# Nanobody mutations at the surface of an Acidicapsa Rieske protein

Target, the Rieske (2Fe-2S) protein from Acidicapsa, possibly a single domain of it: MPELVRICAEAELPREGEVCEMADGALCVARVNGEIAVMSNVCPHNEGPLGQGMVEDGRVVCPYHGWAFDVKTGAALHNPTARVPIFEAVVRDGQLLVRPPERPE

Starting nanobody (VHH), numbered sequentially along the chain like the target: QVQLQESGGGLVQAGGSLRLSCAASGYILIISKTGWYRQAPGKEREFVAAITAGGITEYADSVKGRFTISRDNAKNTVYLQMNSLKPEDTAVYYCAARLIDEKEYGYWGQGTQVTVSS

Predicted structure:
Amino acid sequence: MPELVRICAEAELPREGEVCEMADGALCVARVNGEIAVMSNVCPHNEGPLGQGMVEDGRVVCPYHGWAFDVKTGAALHNPTARVPIFEAVVRDGQLLVRPPERPE
Amino acid sequence: QVQLQESGGGLVQAGGSLRLSCAASGYILIISKTGWYRQAPGKEREFVAAITAGGITEYADSVKGRFTISRDNAKNTVYLQMNSLKPEDTAVYYCAARLIDEKEYGYWGQGTQVTVSS
């Protein structure tokens, strides 16, 4: 299991209801209901950059075609077999630390 | 663990073109940037081009306008299209990957030889 890795300072994190890109566009980071959610930045639909989208109804919405993803499960709202990988995230000592999901087969 | 495999090198006459491929496998979700470096005999390894996970590209001045880096996420492969090749481009070309924490050690392929004859 991969170790937690440091991504950014807490001061760089998005405000409630906002989303941004981190790690050179590898990650999408959002604050939803006071909690930080971290996921892959690549929308499984057409590879849209999720971190350039928005948060709506507790979901990250891709800027290309508006697919919305649950920030806890990564599941798409209207295509639940489509998922975006979710990273475990914790804010510790003023830093965002993440653990990548288990490697898919 | 990330593995990188280069292909597409070879012998070409000056003015010609080659396309290098770098196929990534393993823990690819942790890659934030993929780049190409090259090393000619007796010289230090030098930067050629890179592409971030977000699609931002960067080129060395010596290759701008002649080389194009691109990515195919479905194949987990990064390409280097090399046009208008010069004898000075002769080198071993290496693919390299940077991880999301930027402090992890990098992963490198074994290299592919590009030889440009005059």

All structures and binding effects described here were computed rather than measured, so even the plausible ones remain predictions.

## D101->V

In the starting design, which served as the first reference, the binder's CDR3 residue D101 packed against the target's V5. Replacing it with valine gave a much poorer predicted binder. No reliable binding arrangement emerged, and the original contact did not explain why a nonpolar side chain fared badly beside a nonpolar partner.

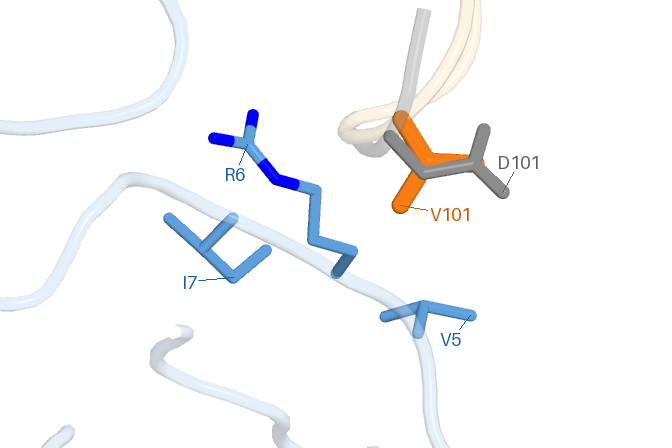
D101->V near target V5, R6 and I7, with the old side chain gray, the new one orange and target residues blue. Dashes in these pictures mark polar contacts in a single prediction; only those that persist from model to model count as bonds in the text.

## G26->I, I30->K and I100->E

The binder's CDR1 residues G26 and I30 grazed target R103 and rested on target P100, respectively, while I100 in CDR3 lay against target V5, I7 and A23. The predicted effect of mutating all three was strongly negative, and the complex could not be modelled with confidence. Placing charges against nonpolar surfaces may have been costly, since charged groups must give up water to be buried.

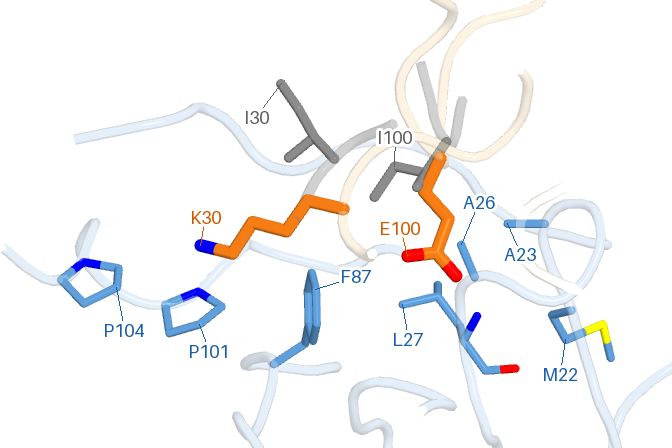
I100->E and I30->K, overlaid on the reference pose, near target A23, L27, F87 and P101.

## Y27->F, S32->Y and G54->L

In CDR1, the binder's Y27 hydrogen-bonded to the backbone of target P101 and R103 and packed on R103, while S32 skimmed target A23, D24 and A26. G54 in CDR2 shared a backbone hydrogen bond with target D24. The triple mutant was a far poorer predicted binder, with an uncertain position on the target. Either the lost hydroxyl at 27 or the added bulk at 32 and 54 could have been responsible.

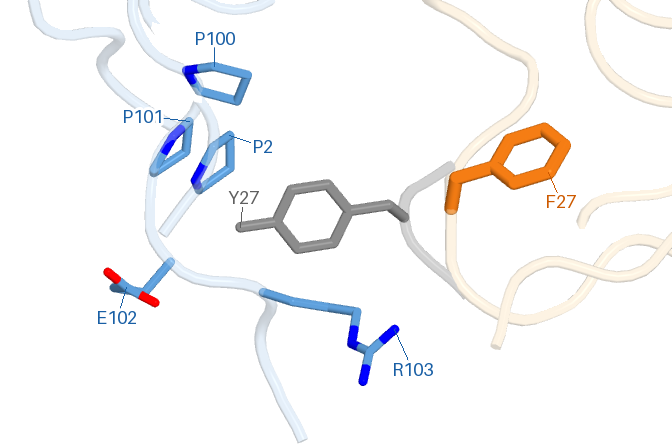
Y27->F, overlaid on the reference pose, near target P2, P100, P101 and R103.

## L29->F, T52->N and I100->L

These mutations affected every binder loop: L29 in CDR1 touched target P85, T52 in CDR2 touched target D24, and I100 covered target V5, I7 and A23. Together they had a large negative predicted effect. With no dependable model of the complex, the cost could not be assigned to any one of them.

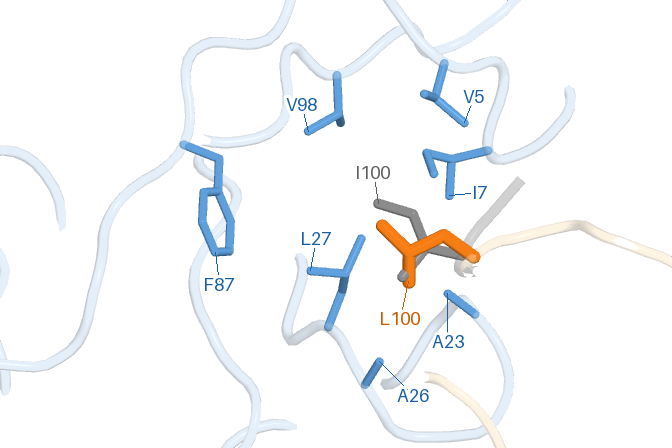
I100->L among target V5, I7, A23 and L27.

## L29->F, I100->N and D101->E

This design changed the binder residues lying against target P85 (L29), the V5, I7 and A23 patch (I100), and V5 (D101). It too was a much poorer predicted binder and lacked a convincing placement. Asparagine seemed ill suited to a nonpolar patch, although the larger side chains at 29 and 101 were also possible causes.

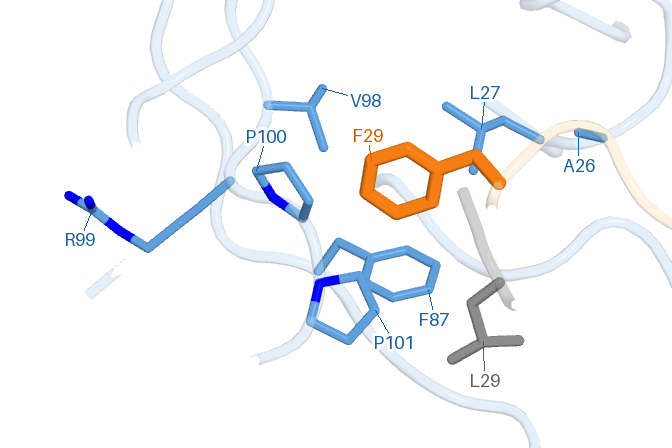
L29->F near target F87, P100 and P101.

## Y27->L, I30->A and G54->K

The binder's Y27 and G54 supplied hydrogen bonds to the target backbone, and I30 leaned on target P100. Mutating them together had a sharply negative predicted effect and left the binding mode unresolved. Smaller CDR1 side chains probably covered the target's prolines less well, but the lysine in CDR2 may have contributed.

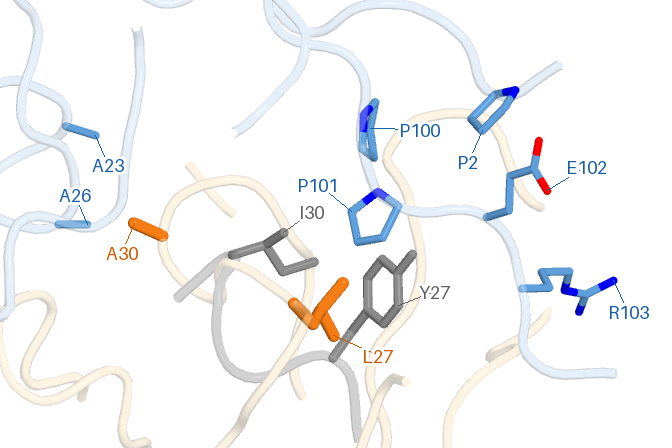
Y27->L and I30->A near target P2, P100, P101 and R103.

## Y27->F

On its own, this mutation removed only the hydroxyl from the binder tyrosine that hydrogen-bonded to target P101 and R103. The result was a far poorer predicted binder, for which no trustworthy complex was obtained. Because phenylalanine retained the ring, the hydroxyl appeared to be important in anchoring CDR1 in the starting design.

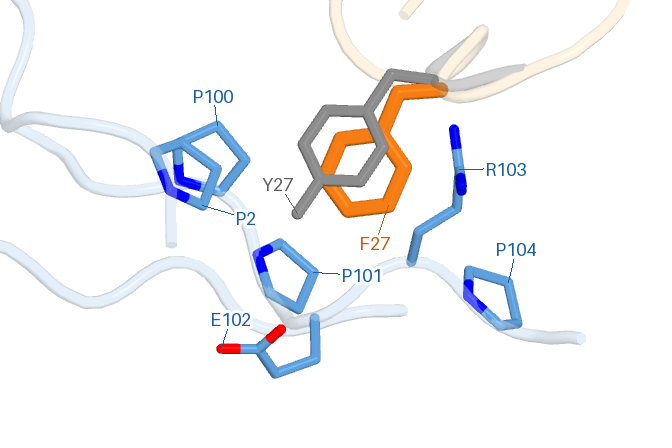
Y27->F, overlaid on the reference pose, beside the target segment from P100 to P104.

## I30->M

The binder's I30, which packed on target P100, was exchanged for the longer, unbranched methionine. The predicted effect was negative. M30 touched both P100 and P101 of the target, but the binder's framework residue D72 now sat close to target E47. Repulsion between these acids may have outweighed the extra packing.

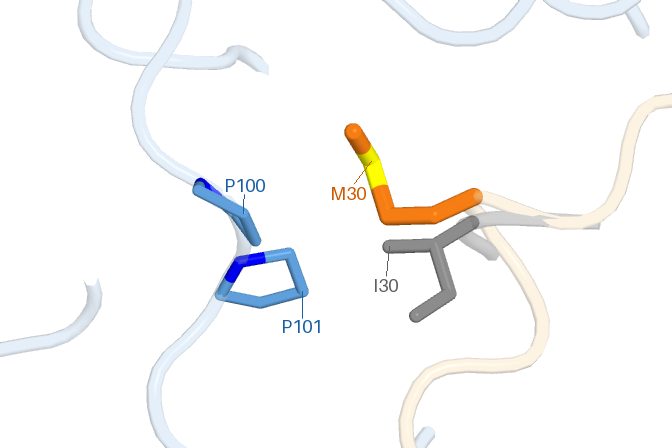
I30->M beside target P100 and P101.

## Y27->V

Valine offered neither the ring nor the hydroxyl with which the binder's Y27 engaged target P101 and R103. This design was a much poorer predicted binder, and its placement was unreliable. As with phenylalanine, the loss of hydrogen bonding was a likely cause, here compounded by a shorter reach.

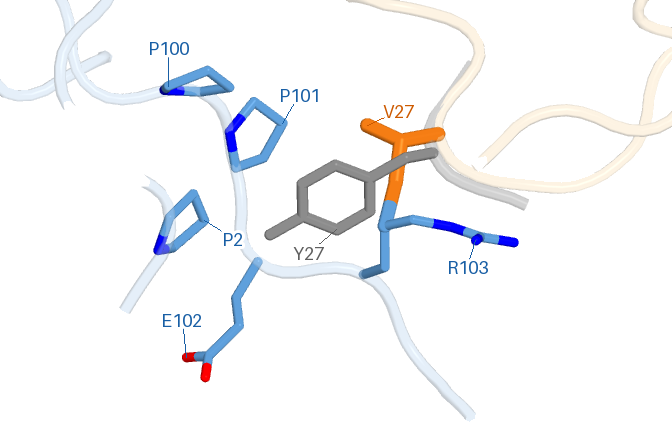
Y27->V near target P2, P100, P101 and R103.

## G26->R

The binder's G26 made only glancing contact with target R103. Arginine in its place had a strongly negative predicted effect, with no well-defined complex. Glycine permits backbone angles that other residues disfavor, so any side chain here might have distorted CDR1, and a positive charge beside R103 could have added repulsion.

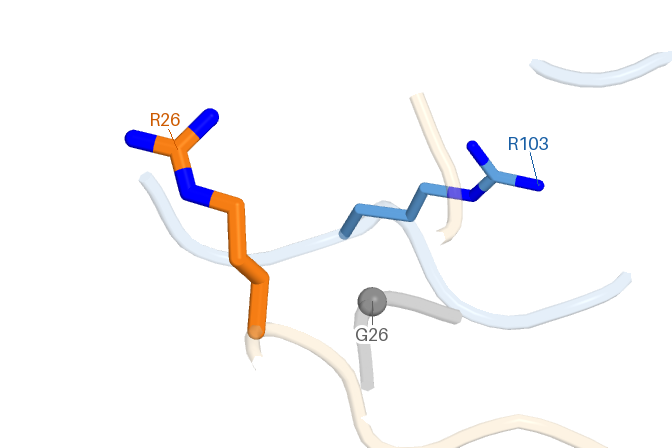
G26->R beside target R103.

## T52->S, G54->E and I100->T

The binder's T52 and G54 both met target D24, through packing and a backbone hydrogen bond respectively, while I100 contacted target V5, I7 and A23. The combination made a far poorer predicted binder that could not be placed with any certainty. It reduced nonpolar surface at 52 and 100 and put an acid near D24, any of which might have been harmful.

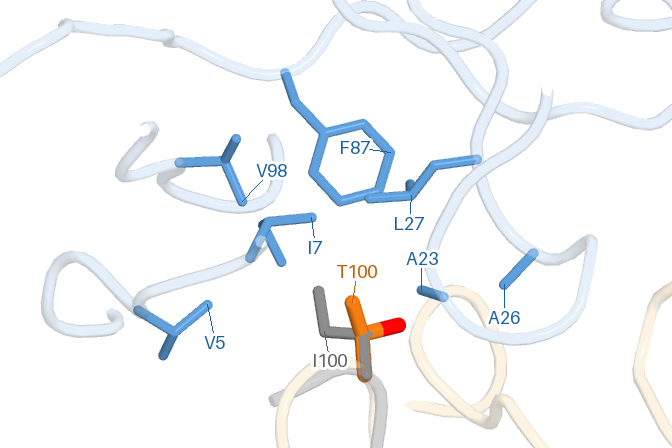
I100->T, overlaid on the reference pose, among target V5, I7, A23 and L27.

## G54->D

Here the sole mutation was at the binder glycine whose backbone bonded to that of target D24. Its predicted effect was large and negative, and no credible binding mode remained. Leucine, lysine and glutamate had also appeared here in much poorer predicted binders, suggesting that the CDR2 turn needed glycine's small size or flexibility. Aspartate may additionally have been repelled by D24.

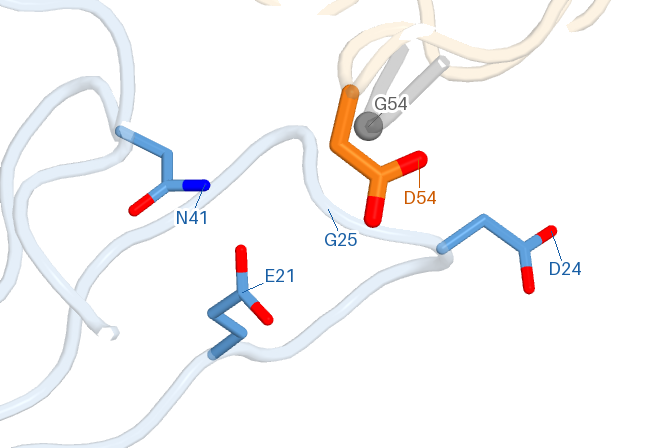
G54->D near target E21, D24, G25 and N41.

## L29->F

The binder's L29, which rested on target P85, was now mutated alone. Phenylalanine produced a much poorer predicted binder with no settled position on the target, perhaps because its rigid ring did not fit where leucine had. This mutation could thus have accounted for the outcomes of both earlier designs containing it, leaving the effects of their other mutations unknown.

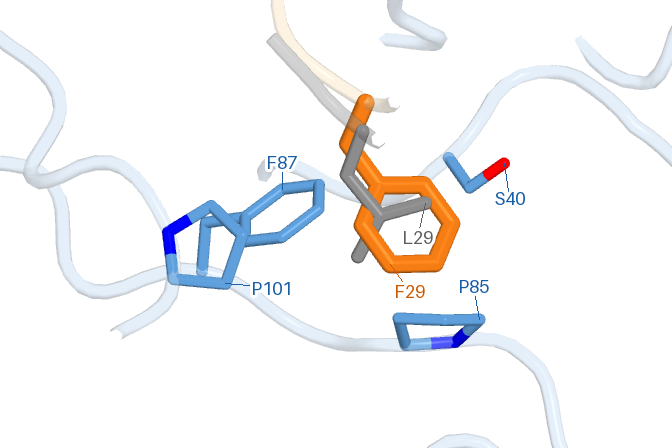
L29->F near target S40, P85, F87 and P101.

## I30->M, I100->L and D101->V

In the reference, still the starting design, the binder's I30 touched target P100, I100 touched target V5, I7 and A23, and D101 touched target V5. Mutated together, they gave a far better predicted binder, which became the new reference.

M30 stayed on target P100. L100 kept the contacts of isoleucine and also reached target L27, while V101 lay against target I7 and A23. Elsewhere, the binder's S32 packed on target A23 and its A53 on target G25. The two CDR3 residues probably covered the nonpolar patch more fully as a pair. Since I30->M and D101->V had each been unfavorable alone, the mutations appeared to depend on one another, and none could be credited individually.

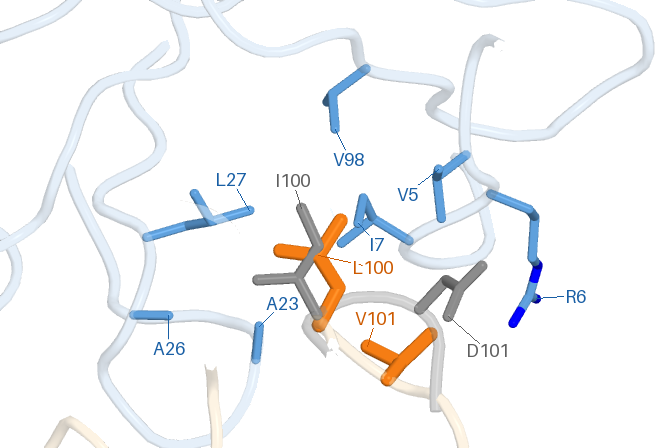
I100->L and D101->V against target V5, I7, A23 and L27.

## V101->K

The binder's newly introduced V101, in contact with target I7 and A23, was replaced by lysine. Against the new reference, the predicted effect was strongly negative, and the model of the complex became unreliable. A long, charged side chain was probably a poor match for this small nonpolar site.

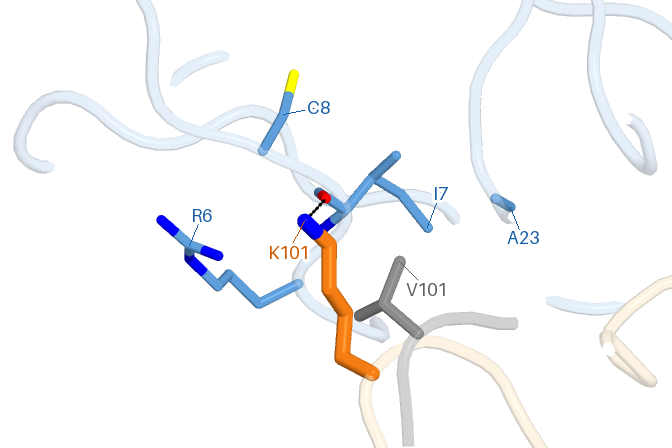
V101->K near target R6, I7, C8 and A23.

## I56->T

The binder's I56, in CDR2, had no persistent contact with the target. Threonine there made a better predicted binder, and this design became the reference, carrying I56->T along with the three mutations already adopted. T56 made no lasting contact either, so the interface did not explain the gain. A more polar residue may simply have suited this part of the loop.

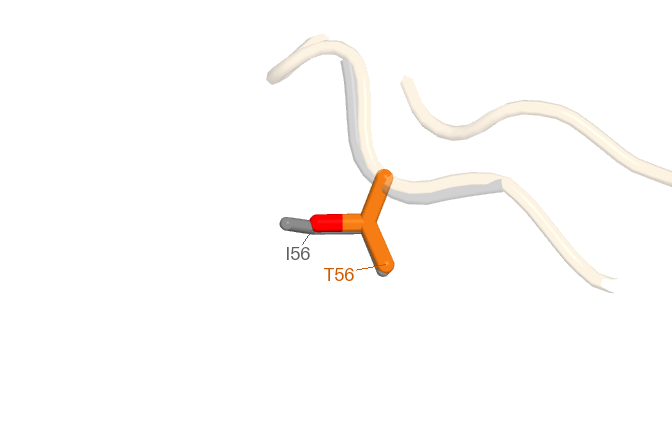
I56->T, with no target residue close enough to be drawn.

## G26->I, T52->M and R98->K

In this reference, the binder's G26 brushed target P104 and E105, T52 packed on target D24, and R98 in CDR3 formed a salt bridge with that same aspartate. The three mutations yielded a far poorer predicted binder, whose docking was uncertain. Lysine kept the charge but may have lacked arginine's reach and hydrogen-bonding geometry. Loss of the glycine or crowding by methionine were equally possible explanations.

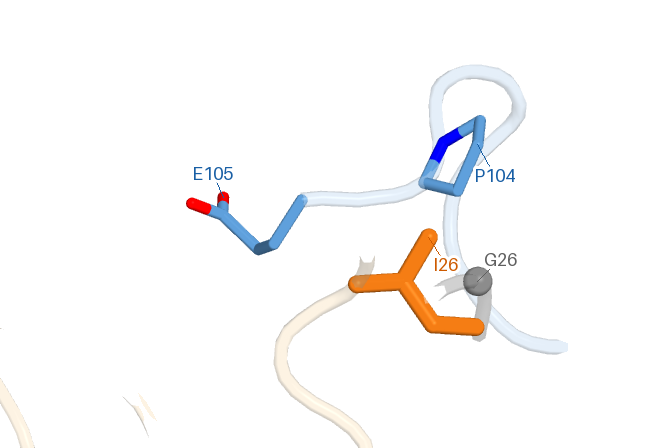
G26->I, overlaid on the reference pose, beside target P104 and E105.

## V101->Y

Tyrosine put a large aromatic side chain where the binder's V101 met target I7 and A23. The predicted effect was heavily negative, again without a dependable complex. Taken with the lysine result, this suggested that the site had little room for anything much larger than valine.

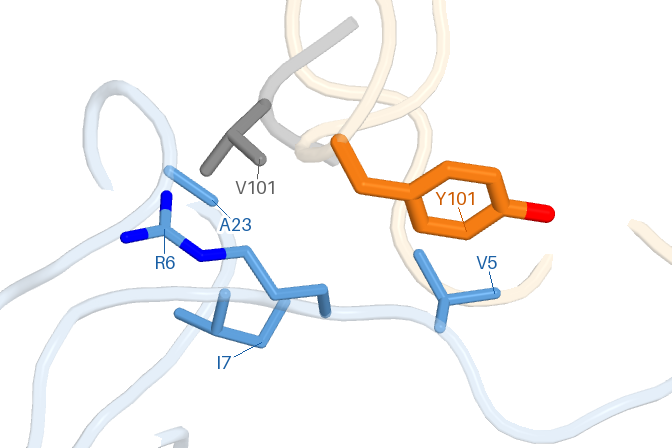
V101->Y, overlaid on the reference pose, near target V5, R6, I7 and A23.

## M30->L, L100->I and V101->N

The binder's M30 lay on target P100, L100 on target V5, I7, A23 and L27, and V101 on target I7 and A23. Changing all three resulted in a much poorer predicted binder.

L30 still touched target P100. I100 gained target A26 but lost I7, and N101 traded valine's packing for a hydrogen bond to the backbone of target R6. The binder's Y27 and S32 also lost their packing on target P100 and A23, respectively. The new hydrogen bond apparently did not make up for uncovering I7 and loosening CDR1, although the mutations were not tested separately.

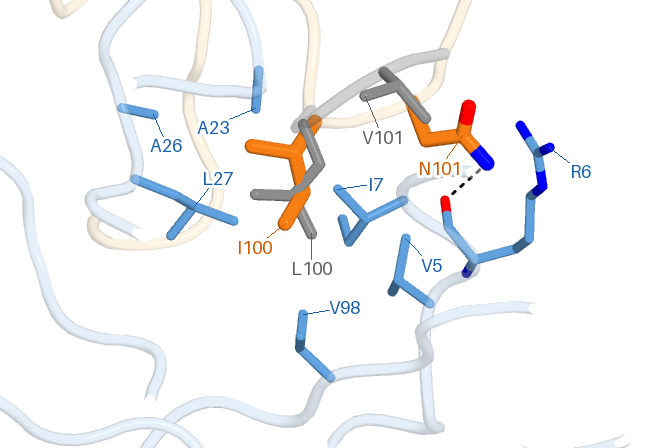
L100->I and V101->N near target V5, R6, I7, A23 and L27.

## The resulting design and what the target favored

The best design carried I30->M, I56->T, I100->L and D101->V. It was a far better predicted binder than the starting nanobody, and its interface was modelled with confidence.

Its sequence: QVQLQESGGGLVQAGGSLRLSCAASGYILMISKTGWYRQAPGKEREFVAAITAGGTTEYADSVKGRFTISRDNAKNTVYLQMNSLKPEDTAVYYCAARLLVEKEYGYWGQGTQVTVSS

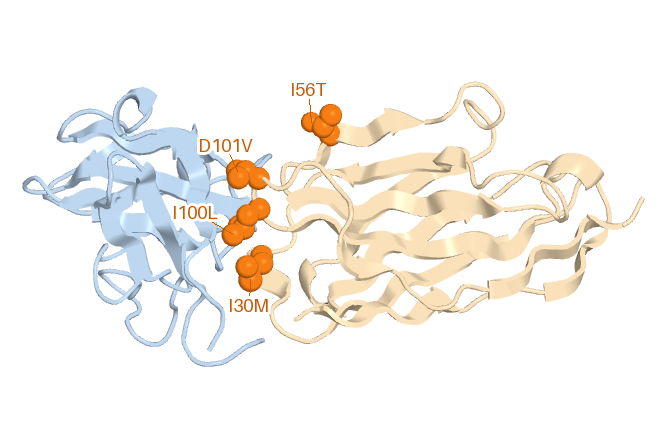
The final complex, with the target pale blue, the binder pale orange and the side chains that differ from the start as orange spheres.

The predictions favored aliphatic side chains on the target's V5, I7, A23 and L27 patch: leucine at binder position 100 and a compact valine at 101, adopted together with methionine at 30. Once that combination was in place, a long charged or bulky aromatic residue at 101 was strongly disfavored.

Around target D24, the favored arrangement was a salt bridge from binder R98, packing by T52, and backbone hydrogen bonds from A53 and G54. Nearby, binder S32 rested on target A23, and the framework residue N73 on target E47. Threonine was preferred to isoleucine at binder position 56, despite lying outside the contacts.

The target's proline-rich surface was matched by largely nonpolar CDR1 side chains. Binder Y27 packed on target P2, P100 and P104, I28 on E105, L29 on P85, F87 and P101, and M30 on P100. Every replacement of Y27 in the starting design was unfavorable, although its hydrogen bonds did not persist in the final model.

Overall, the predictions favored keeping the binder's glycines at 26 and 54, tyrosine at 27 and leucine rather than phenylalanine at 29, while avoiding charged or polar residues against the nonpolar patch and, more tentatively, acids near target D24 and E47. They also favored judging mutations in combination, since two that were unfavorable alone belonged to the best design.